# Reading a glutamate-edged strand: what helps a minibinder hold on?

Start with a glutamate. It sits on an exposed strand of the target, three alanines away from a second glutamate, so the strand offers a small, plain middle with a negative charge at each end. What should a binder lay against that?

The target is a secreted protein from Mycobacterium, and the sequence shown may be only one domain of it. The binder is a minibinder of 78 residues. Every structure and every change in binding described here is the output of a computer model judging predicted interfaces; nothing has been measured.

Target sequence: MRVSLFLSDAAQADAQSGKVHALGLGWRQCQTPTPPFALVLFLDIDWDETNKQHQLKCQLLTADGDPVVVPGPHGPQRILFEAAAEAGRAPGAIHGTSVRMPLTLNIPAGIPLEPGIYEWRVEVEGYERATAVEAFIVAGGGHPPASCG

Starting binder sequence: RKSRIRFIKKGNIYLLIFESDDALIVVVASKDDNGALVRLAAILISKDGSDDDEELDKRNKKIFNEAIELMRELLRSN

Structure prediction before any mutation:
Amino acid sequence: MRVSLFLSDAAQADAQSGKVHALGLGWRQCQTPTPPFALVLFLDIDWDETNKQHQLKCQLLTADGDPVVVPGPHGPQRILFEAAAEAGRAPGAIHGTSVRMPLTLNIPAGIPLEPGIYEWRVEVEGYERATAVEAFIVAGGGHPPASCG
Amino acid sequence: RKSRIRFIKKGNIYLLIFESDDALIVVVASKDDNGALVRLAAILISKDGSDDDEELDKRNKKIFNEAIELMRELLRSN
Repeated sequence: MRVSLFLSDAAQADAQSGKVHALGLGWRQCQTPTPPFALVLFLDIDWDETNKQHQLKCQLLTADGDPVVVPGPHGPQRILFEAAAEAGRAPGAIHGTSVRMPLTLNIPAGIPLEPGIYEWRVEVEGYERATAVEAFIVAGGGHPPASCG
Repeated sequence: RKSRIRFIKKGNIYLLIFESDDALIVVVASKDDNGALVRLAAILISKDGSDDDEELDKRNKKIFNEAIELMRELLRSN
């Protein structure tokens, strides 16, 4: 079990091909409040892990590893996304090969982050080594790029 | 009354959108040319993310299981 995480400006997964169409993939800096963006995740499911449901969590953390908390309609809330994925085997699949499952999440603009360093972290339940982090910088009052860069 | 369900089929790709007061879940599935399920994925966005972590995990697991089972039933019917 392996997971990869990337930041993009926009993304759409093709469930048939297992590909992702992404614009602006790989940015590491943005303004606050955040612009619209997308998370791109690949879950690589090994042969003996097919035909099973796998659960994962993706959350936004501060540089200290604490959950980011923002105002929500029911009080303060974390920025946390959960997913489940299950892969079958394609006809003619070679024994011992993995299946790549793409997951994308388009996130609306407007997360009010203070300037600093943040990370998106993905963890897969039951697989301690299946983790990914994607860090980024929220620019301060200087003149950084006006969009994610 | 706060629940909505939308089901969309396009070729071998199936989309289920379930929205309630507690969560939004999107389930995507695909079949191969022989009708075998090859991919199923669900993403859940909780609408009350300040709950206790253990209680939230239990509720989310229930929601995932219910939505995925509904998708499997719809796949059998279509």

The two glutamates are the target's E82 and E86, with A83, A84 and A85 between them. In the starting model, the binder's fourth strand runs alongside: the backbones of V38, L40, A42 and L44 hydrogen-bond with the backbones of the target's G88, E86, A84 and E82. The binder's helix lies over the same strand, where R72 forms a salt bridge with E86 and F64 rests on E82, A83 and A84. Each candidate below changes one or two binder residues and is compared with the baseline, the best design so far.

## A42T with I43Y

What happens if two neighbors in the binder's central strand both grow, A42 to threonine and I43 to tyrosine? The pair is expected to hurt badly, and the baseline stays as it is. Before the edits, A42 pairs backbone to backbone with the target's A84, while I43 rests on L103. Afterwards the model finds no placement it trusts, so there are no new contacts to read. Added bulk is a likely reason, since both side chains get larger in a closely paired strand, but the two edits can't be told apart.

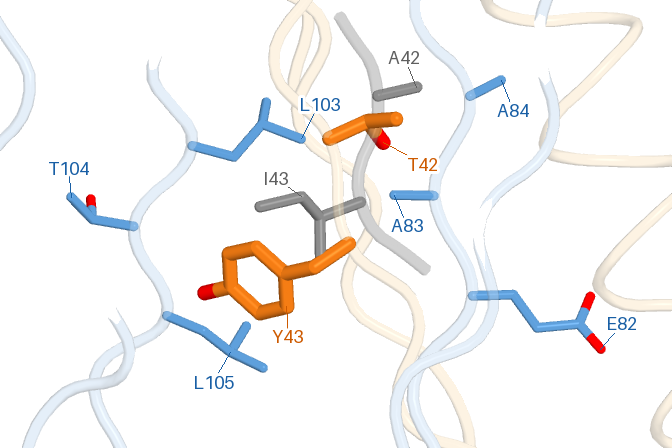
Close-up of I43Y and A42T, with the old side chains in gray, the new ones in orange and the target's E82, A83, A84, L103, T104 and L105 in blue. Throughout, dashed lines are the polar contacts of just the one model drawn; some don't hold up in repeat predictions, and the text doesn't count them.

## D32E with F64H

Can the binder's loop residue D32 take a longer acid while F64, on the helix, becomes histidine? Together these edits are expected to hurt badly, so neither is kept. In the baseline D32 touches the target's P91, and F64 covers E82, A83 and A84. The edited binder has no dependable pose. Histidine is more polar than phenylalanine and probably suits the alanines less well, though D32E shares the blame until it is tested alone.

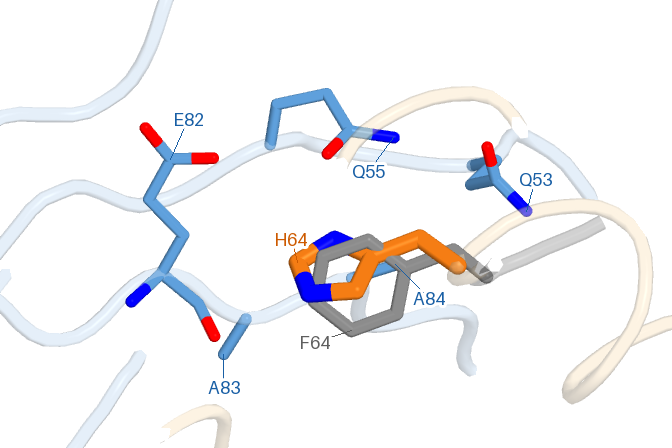
Close-up of F64H, with the target's Q53, Q55, E82, A83 and A84.

## D48P

What if a loop aspartate, D48, becomes proline? This single edit is expected to help greatly, and P48 joins the baseline. D48 only grazes the target's H74; P48 makes equally light contact with P73 and Q77. The larger changes lie elsewhere. L37 now rests on E86, A41 on L103, and R72 hydrogen-bonds to Q53, while D57 loses its salt bridge with K57 and N60 its hydrogen bond to E82. An uncharged side chain may simply suit the neighborhood of P73 better than an acid does, but such slight local contact doesn't account for so large a gain.

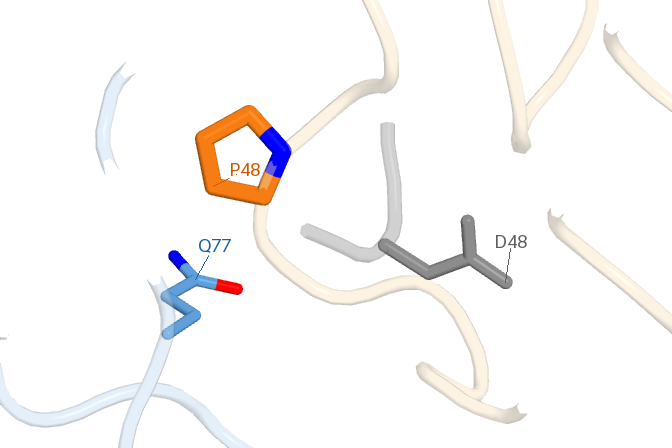
Close-up of D48P, with the old binder laid onto the new pose and the target's Q77.

## I13T with S30A

Two neighboring strands of the binder change next: I13 becomes threonine and S30 becomes alanine. Does the edge near the target's A15 and Q16 gain or lose? The pair is expected to help, and both edits enter the baseline. I13 had been lying against A15 and Q16, with S30 making no steady contact. Now the roles reverse: T13 just brushes Q16, and A30 rests on both residues. The backbones of N12 and K31 also hydrogen-bond to Q16, and the side chain of R39 reaches the backbone of A15. A smaller residue at 13 may allow this closer approach, but the gain belongs to the pair.

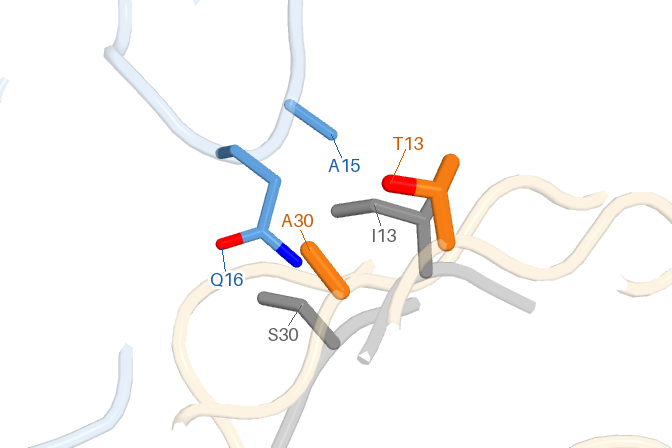
Close-up of I13T and S30A, with the target's A15 and Q16.

## A41V

Would a slightly larger nonpolar residue at A41, in the fourth strand, improve the fit? A41V is expected to make little difference, and the baseline keeps alanine. Both side chains rest on the target's L103, and with valine R39 no longer leans on A15. Since alanine and valine are both nonpolar, it makes sense that L103 accepts either.

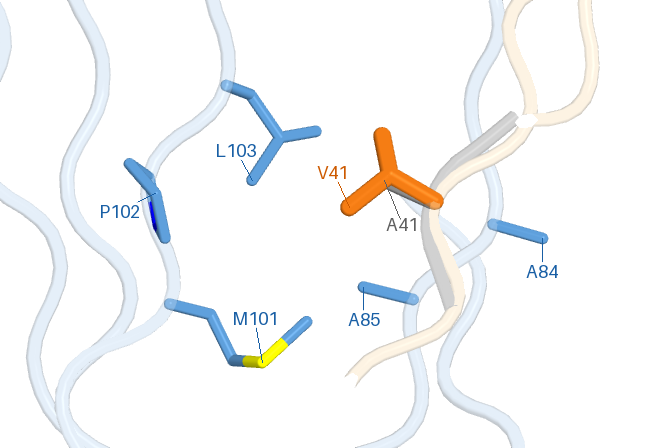
Close-up of A41V, with the target's A84, A85, M101, P102 and L103.

## V38R with D51E

How does the binder fare with arginine in place of V38 and glutamate in place of D51? Despite a longer list of contacts, the candidate is expected to hurt, and it is set aside. R38 keeps the backbone pairing with the target's G88, adds a side-chain hydrogen bond to that residue's backbone, and lies against R89 and A90. D53 and D57 also gain salt bridges, with R78 and K57. On the other side of the ledger, L37 leaves E86 and E51 loses the light touch D51 had on R78. Placing one positive charge beside another, R38 next to R89, is a plausible cost, though D51E may contribute.

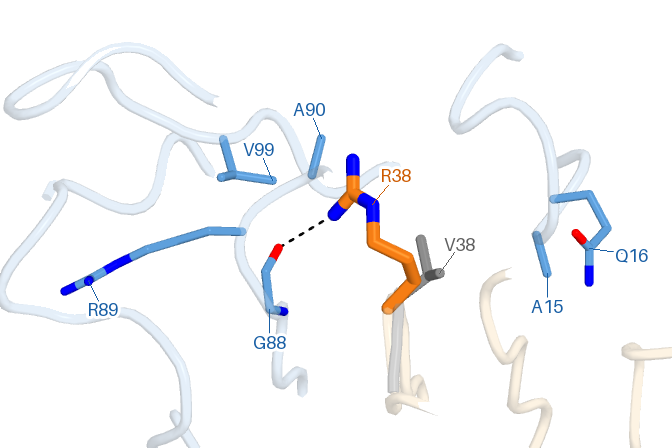
Close-up of V38R, with the target's A15, Q16, G88, R89, A90 and V99.

## I5L with S46P

Here I5, in the first strand, becomes leucine, and S46, at the far end of the fourth, becomes proline. Does either matter to the interface? As a pair they are expected to leave binding about where it was, and the baseline doesn't change. Position 5 makes no steady contact with either residue. P46 newly rests on the target's L80, as a nonpolar side chain might, while L44 loses its side-chain contact with E82. One contact comes and another goes, which fits the flat result.

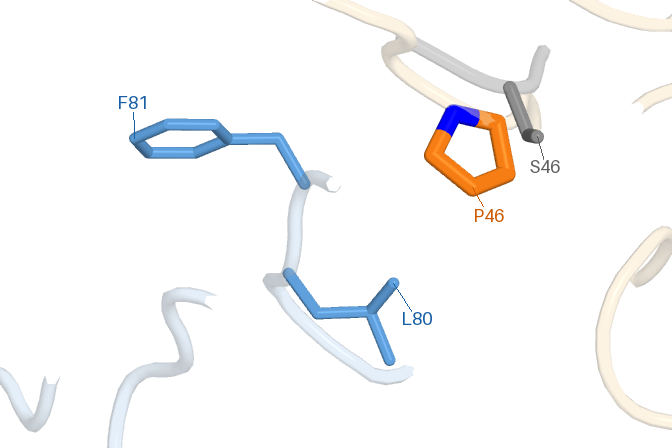
Close-up of S46P, with the target's L80 and F81.

## L37Y with I43D

Suppose L37, in the loop leading into the fourth strand, becomes tyrosine, and I43, within that strand, becomes aspartate. Does the strand still dock? The model loses its confident placement, and the pair is expected to hurt badly, so it goes no further. In the baseline L37 rests on the target's E86, and I43 lightly touches E82, A83, L103, T104 and L105. An acid at 43 would sit near the acidic E82, a likely source of repulsion, but L37Y could be just as responsible.

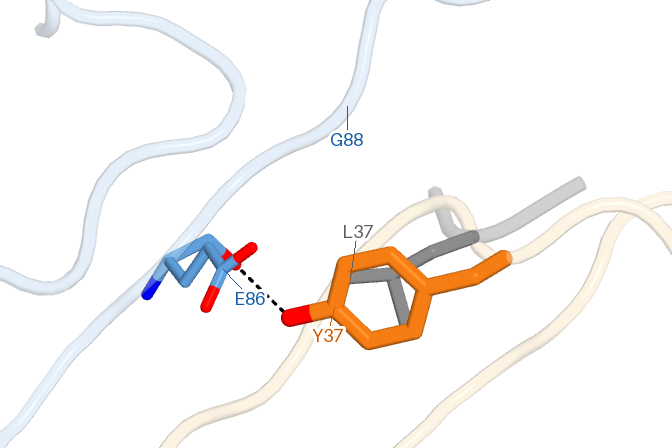
Close-up of L37Y, with the target's E86 and G88.

## N34E

Can a loop residue at the rim, N34, carry a negative charge? N34E is expected to hurt badly, and asparagine stays. What is striking is how little the contacts say about it: N34 grazes the target's P91, and so does E34. Nothing listed at the interface explains so large a loss, and it is better to leave that open than to invent a cause.

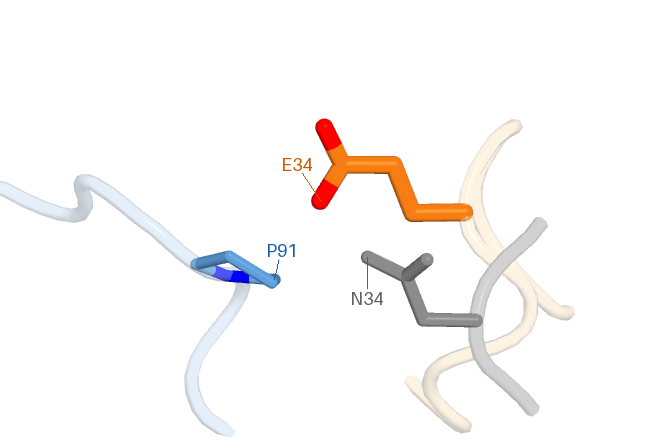
Close-up of N34E, with the target's P91.

## N65Q

What does one extra carbon do for N65, on the helix? N65Q is expected to change almost nothing, so the baseline keeps asparagine. N65 lightly touches the target's Q53 and Q55, whereas Q65 hydrogen-bonds to Q53. Both side chains are polar and uncharged, and that likeness may be why the new bond brings no clear benefit.

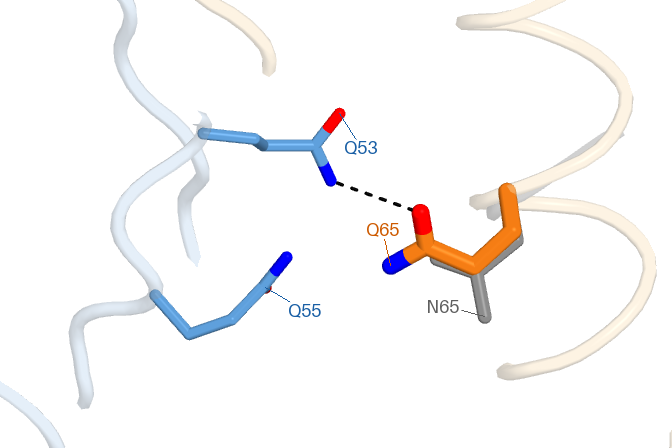
Close-up of N65Q, with the target's Q53 and Q55.

## L40E with A42K

Now put charge into the heart of the fourth strand, with glutamate at L40 and lysine at A42. Will the backbone pairing survive? Evidently not: the pair is expected to hurt badly, no trustworthy pose remains, and both edits are dropped. In the baseline, L40 pairs with the target's E86 and A42 with A84, backbone to backbone. E40 would bring a second negative charge close to E86, which probably works against docking. How much A42K adds is unknown.

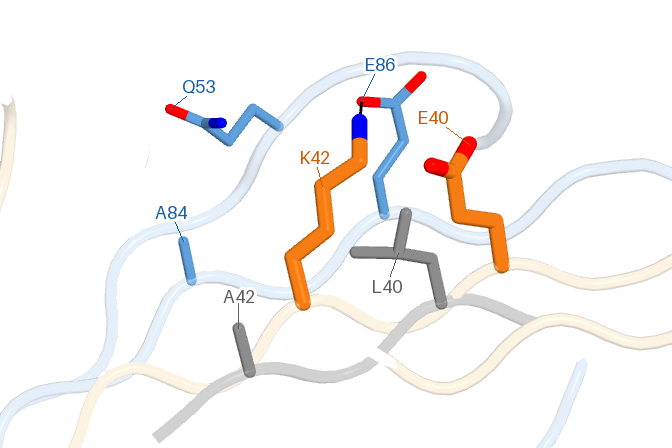
Close-up of A42K and L40E, with the target's Q53, A84 and E86.

## L37I with I43G

Positions 37 and 43 change together again, this time more gently: L37 to isoleucine and I43 to glycine. Is a milder pair tolerated? It is expected to hurt, though less severely than the tyrosine and aspartate pair, and the baseline holds. I37 gives up the contact L37 had with the target's E86 and only grazes G88. G43 keeps a light touch on E82 and A83 but loses L103, T104 and L105, as a residue without a side chain might. Which loss matters more can't be read from this pair.

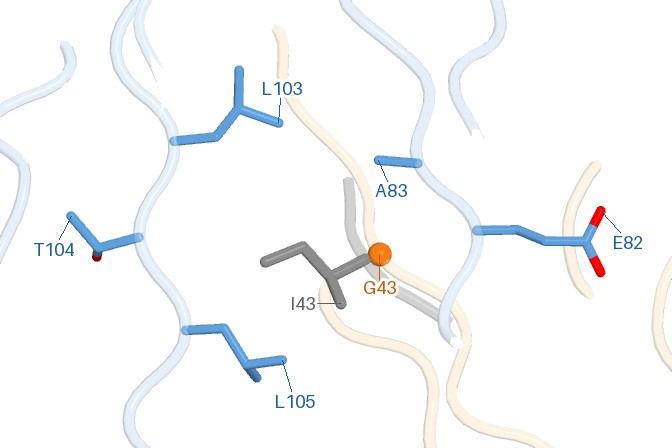
Close-up of I43G, with the target's E82, A83, L103, T104 and L105.

## D32N with G49M

Does the loop need the charge on D32, and can G49 use a long nonpolar side chain? With asparagine at 32 and methionine at 49, binding is expected to stay much the same, and neither edit is adopted. D32 lightly touches the target's A90 and P91; N32 keeps only P91. G49 grazes Q77, while M49 grazes H74 instead. All these contacts are slight, so a small effect is no surprise.

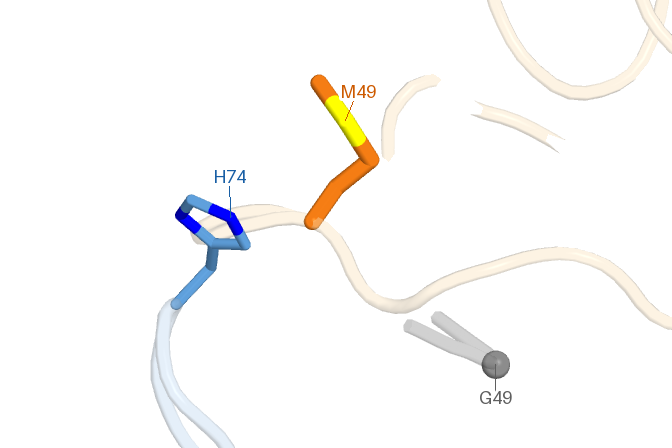
Close-up of G49M, with the old binder laid onto the new pose and the target's H74.

## V28T with V38Q

What if two valines turn polar, V28 to threonine and V38 to glutamine? The pair is expected to be roughly neutral, and the valines remain. Q38 keeps the backbone pairing with the target's G88, and T28 loses a faint touch on A15. Around them, T13 settles on Q16 and D32 on P91, while the backbone of N12 lets go of Q16. Position 38 seems to accept an uncharged polar side chain, perhaps because its main contact is made by the backbone.

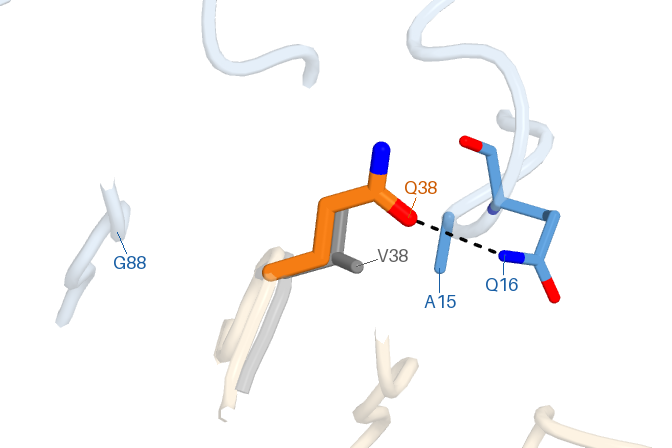
Close-up of V38Q, with the target's A15, Q16 and G88.

## V38H with I43G

Would histidine at V38 do more, paired with glycine at I43? It is expected to make little difference, and the baseline stands. H38 holds the backbone pairing with the target's G88 and adds a side-chain hydrogen bond to the backbone of Q16. D32 and N34 both settle on P91. G43 again keeps only E82 and A83. Any cost of the lost side chain at 43 may be offset by these gains, since the edits come as a pair.

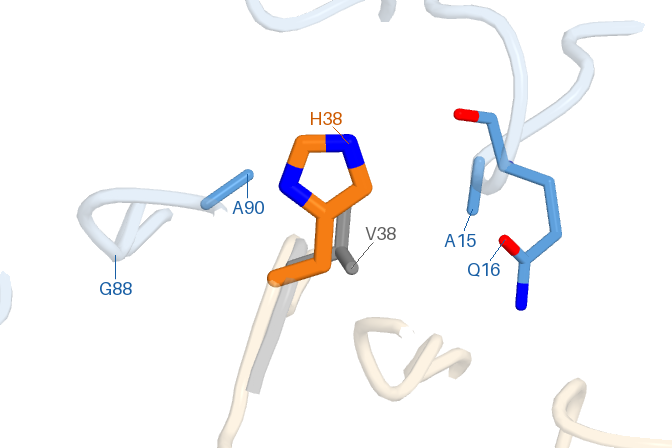
Close-up of V38H, with the target's A15, Q16, G88 and A90.

## R39M

Can methionine, long but uncharged, stand in for R39 in the fourth strand? R39M is expected to hurt badly, and arginine stays. The side chain of R39 hydrogen-bonds to the backbones of the target's A15, Q16 and R100, and lies against A15, G18 and M101. M39 still rests on A15 and M101, but the hydrogen bonds are gone, as expected of a nonpolar side chain. A30 and K31 also lose their hold on Q16, and L37 leaves E86.

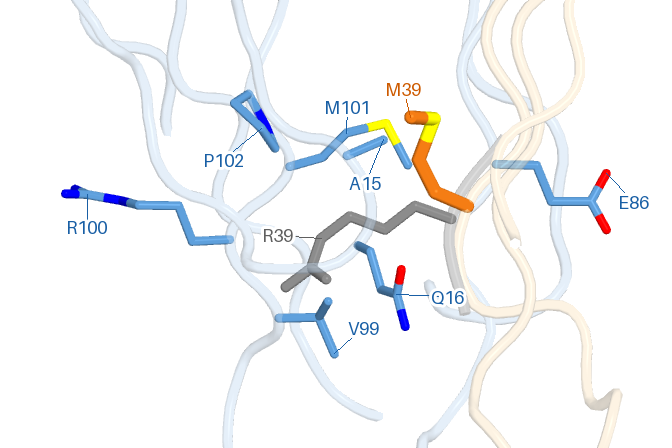
Close-up of R39M, with the target's A15, Q16, E86, V99, R100, M101 and P102.

## The design that remains

The final baseline carries D48P, I13T and S30A, and is expected to bind far better than the starting design.

Final binder sequence: RKSRIRFIKKGNTYLLIFESDDALIVVVAAKDDNGALVRLAAILISKPGSDDDEELDKRNKKIFNEAIELMRELLRSN

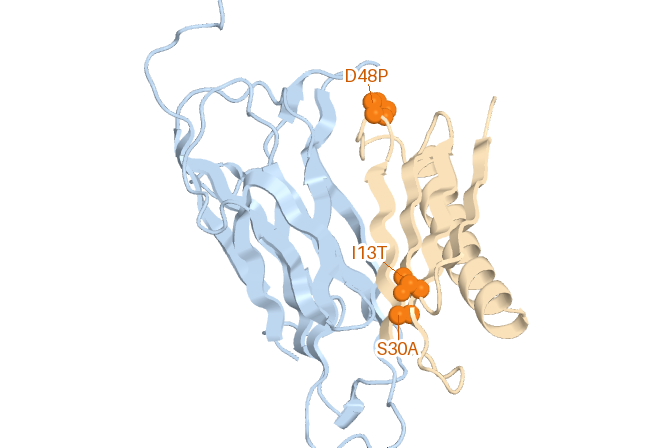
The whole final complex, with the target in pale blue, the binder in pale orange and the side chains that differ from the start as orange spheres.

## What does this target want from a binder?

First, the predictions favor a strand laid along E82 to G88, paired through the backbones of 38, 40, 42 and 44. Keep 40 and 42 nonpolar, and 42 small: charge or bulk there appears only in pairs that lose the pose. Position 38 tolerates valine, glutamine or histidine, while arginine looks risky beside R89, with some doubt because D51E came with it.

Second, keep arginine at 39. Tested alone, its loss is costly, and it ties together A15, Q16 and R100. Nearby, alanine at 30 and threonine at 13 are favored as a pair, with the backbones of 12 and 31 holding Q16.

Third, proline at 48 is favored on its own evidence, even though its contacts are slight. Position 41 needs only a small nonpolar residue for L103. Leucine at 37 is the safer choice against E86: both replacements came in harmful pairs, and glycine at 43, the partner in one of them, was tolerated alongside V38H.

On the helix, an aromatic at 64 suits the alanines, though histidine was tried only together with D32E. Position 65 accepts asparagine or glutamine. K61 and R72 answer E82 and E86 with positive charge, a sensible match that no candidate tests. Avoid glutamate at 34, whose predicted cost is large and unexplained, and be wary of adding acids near E82 and E86.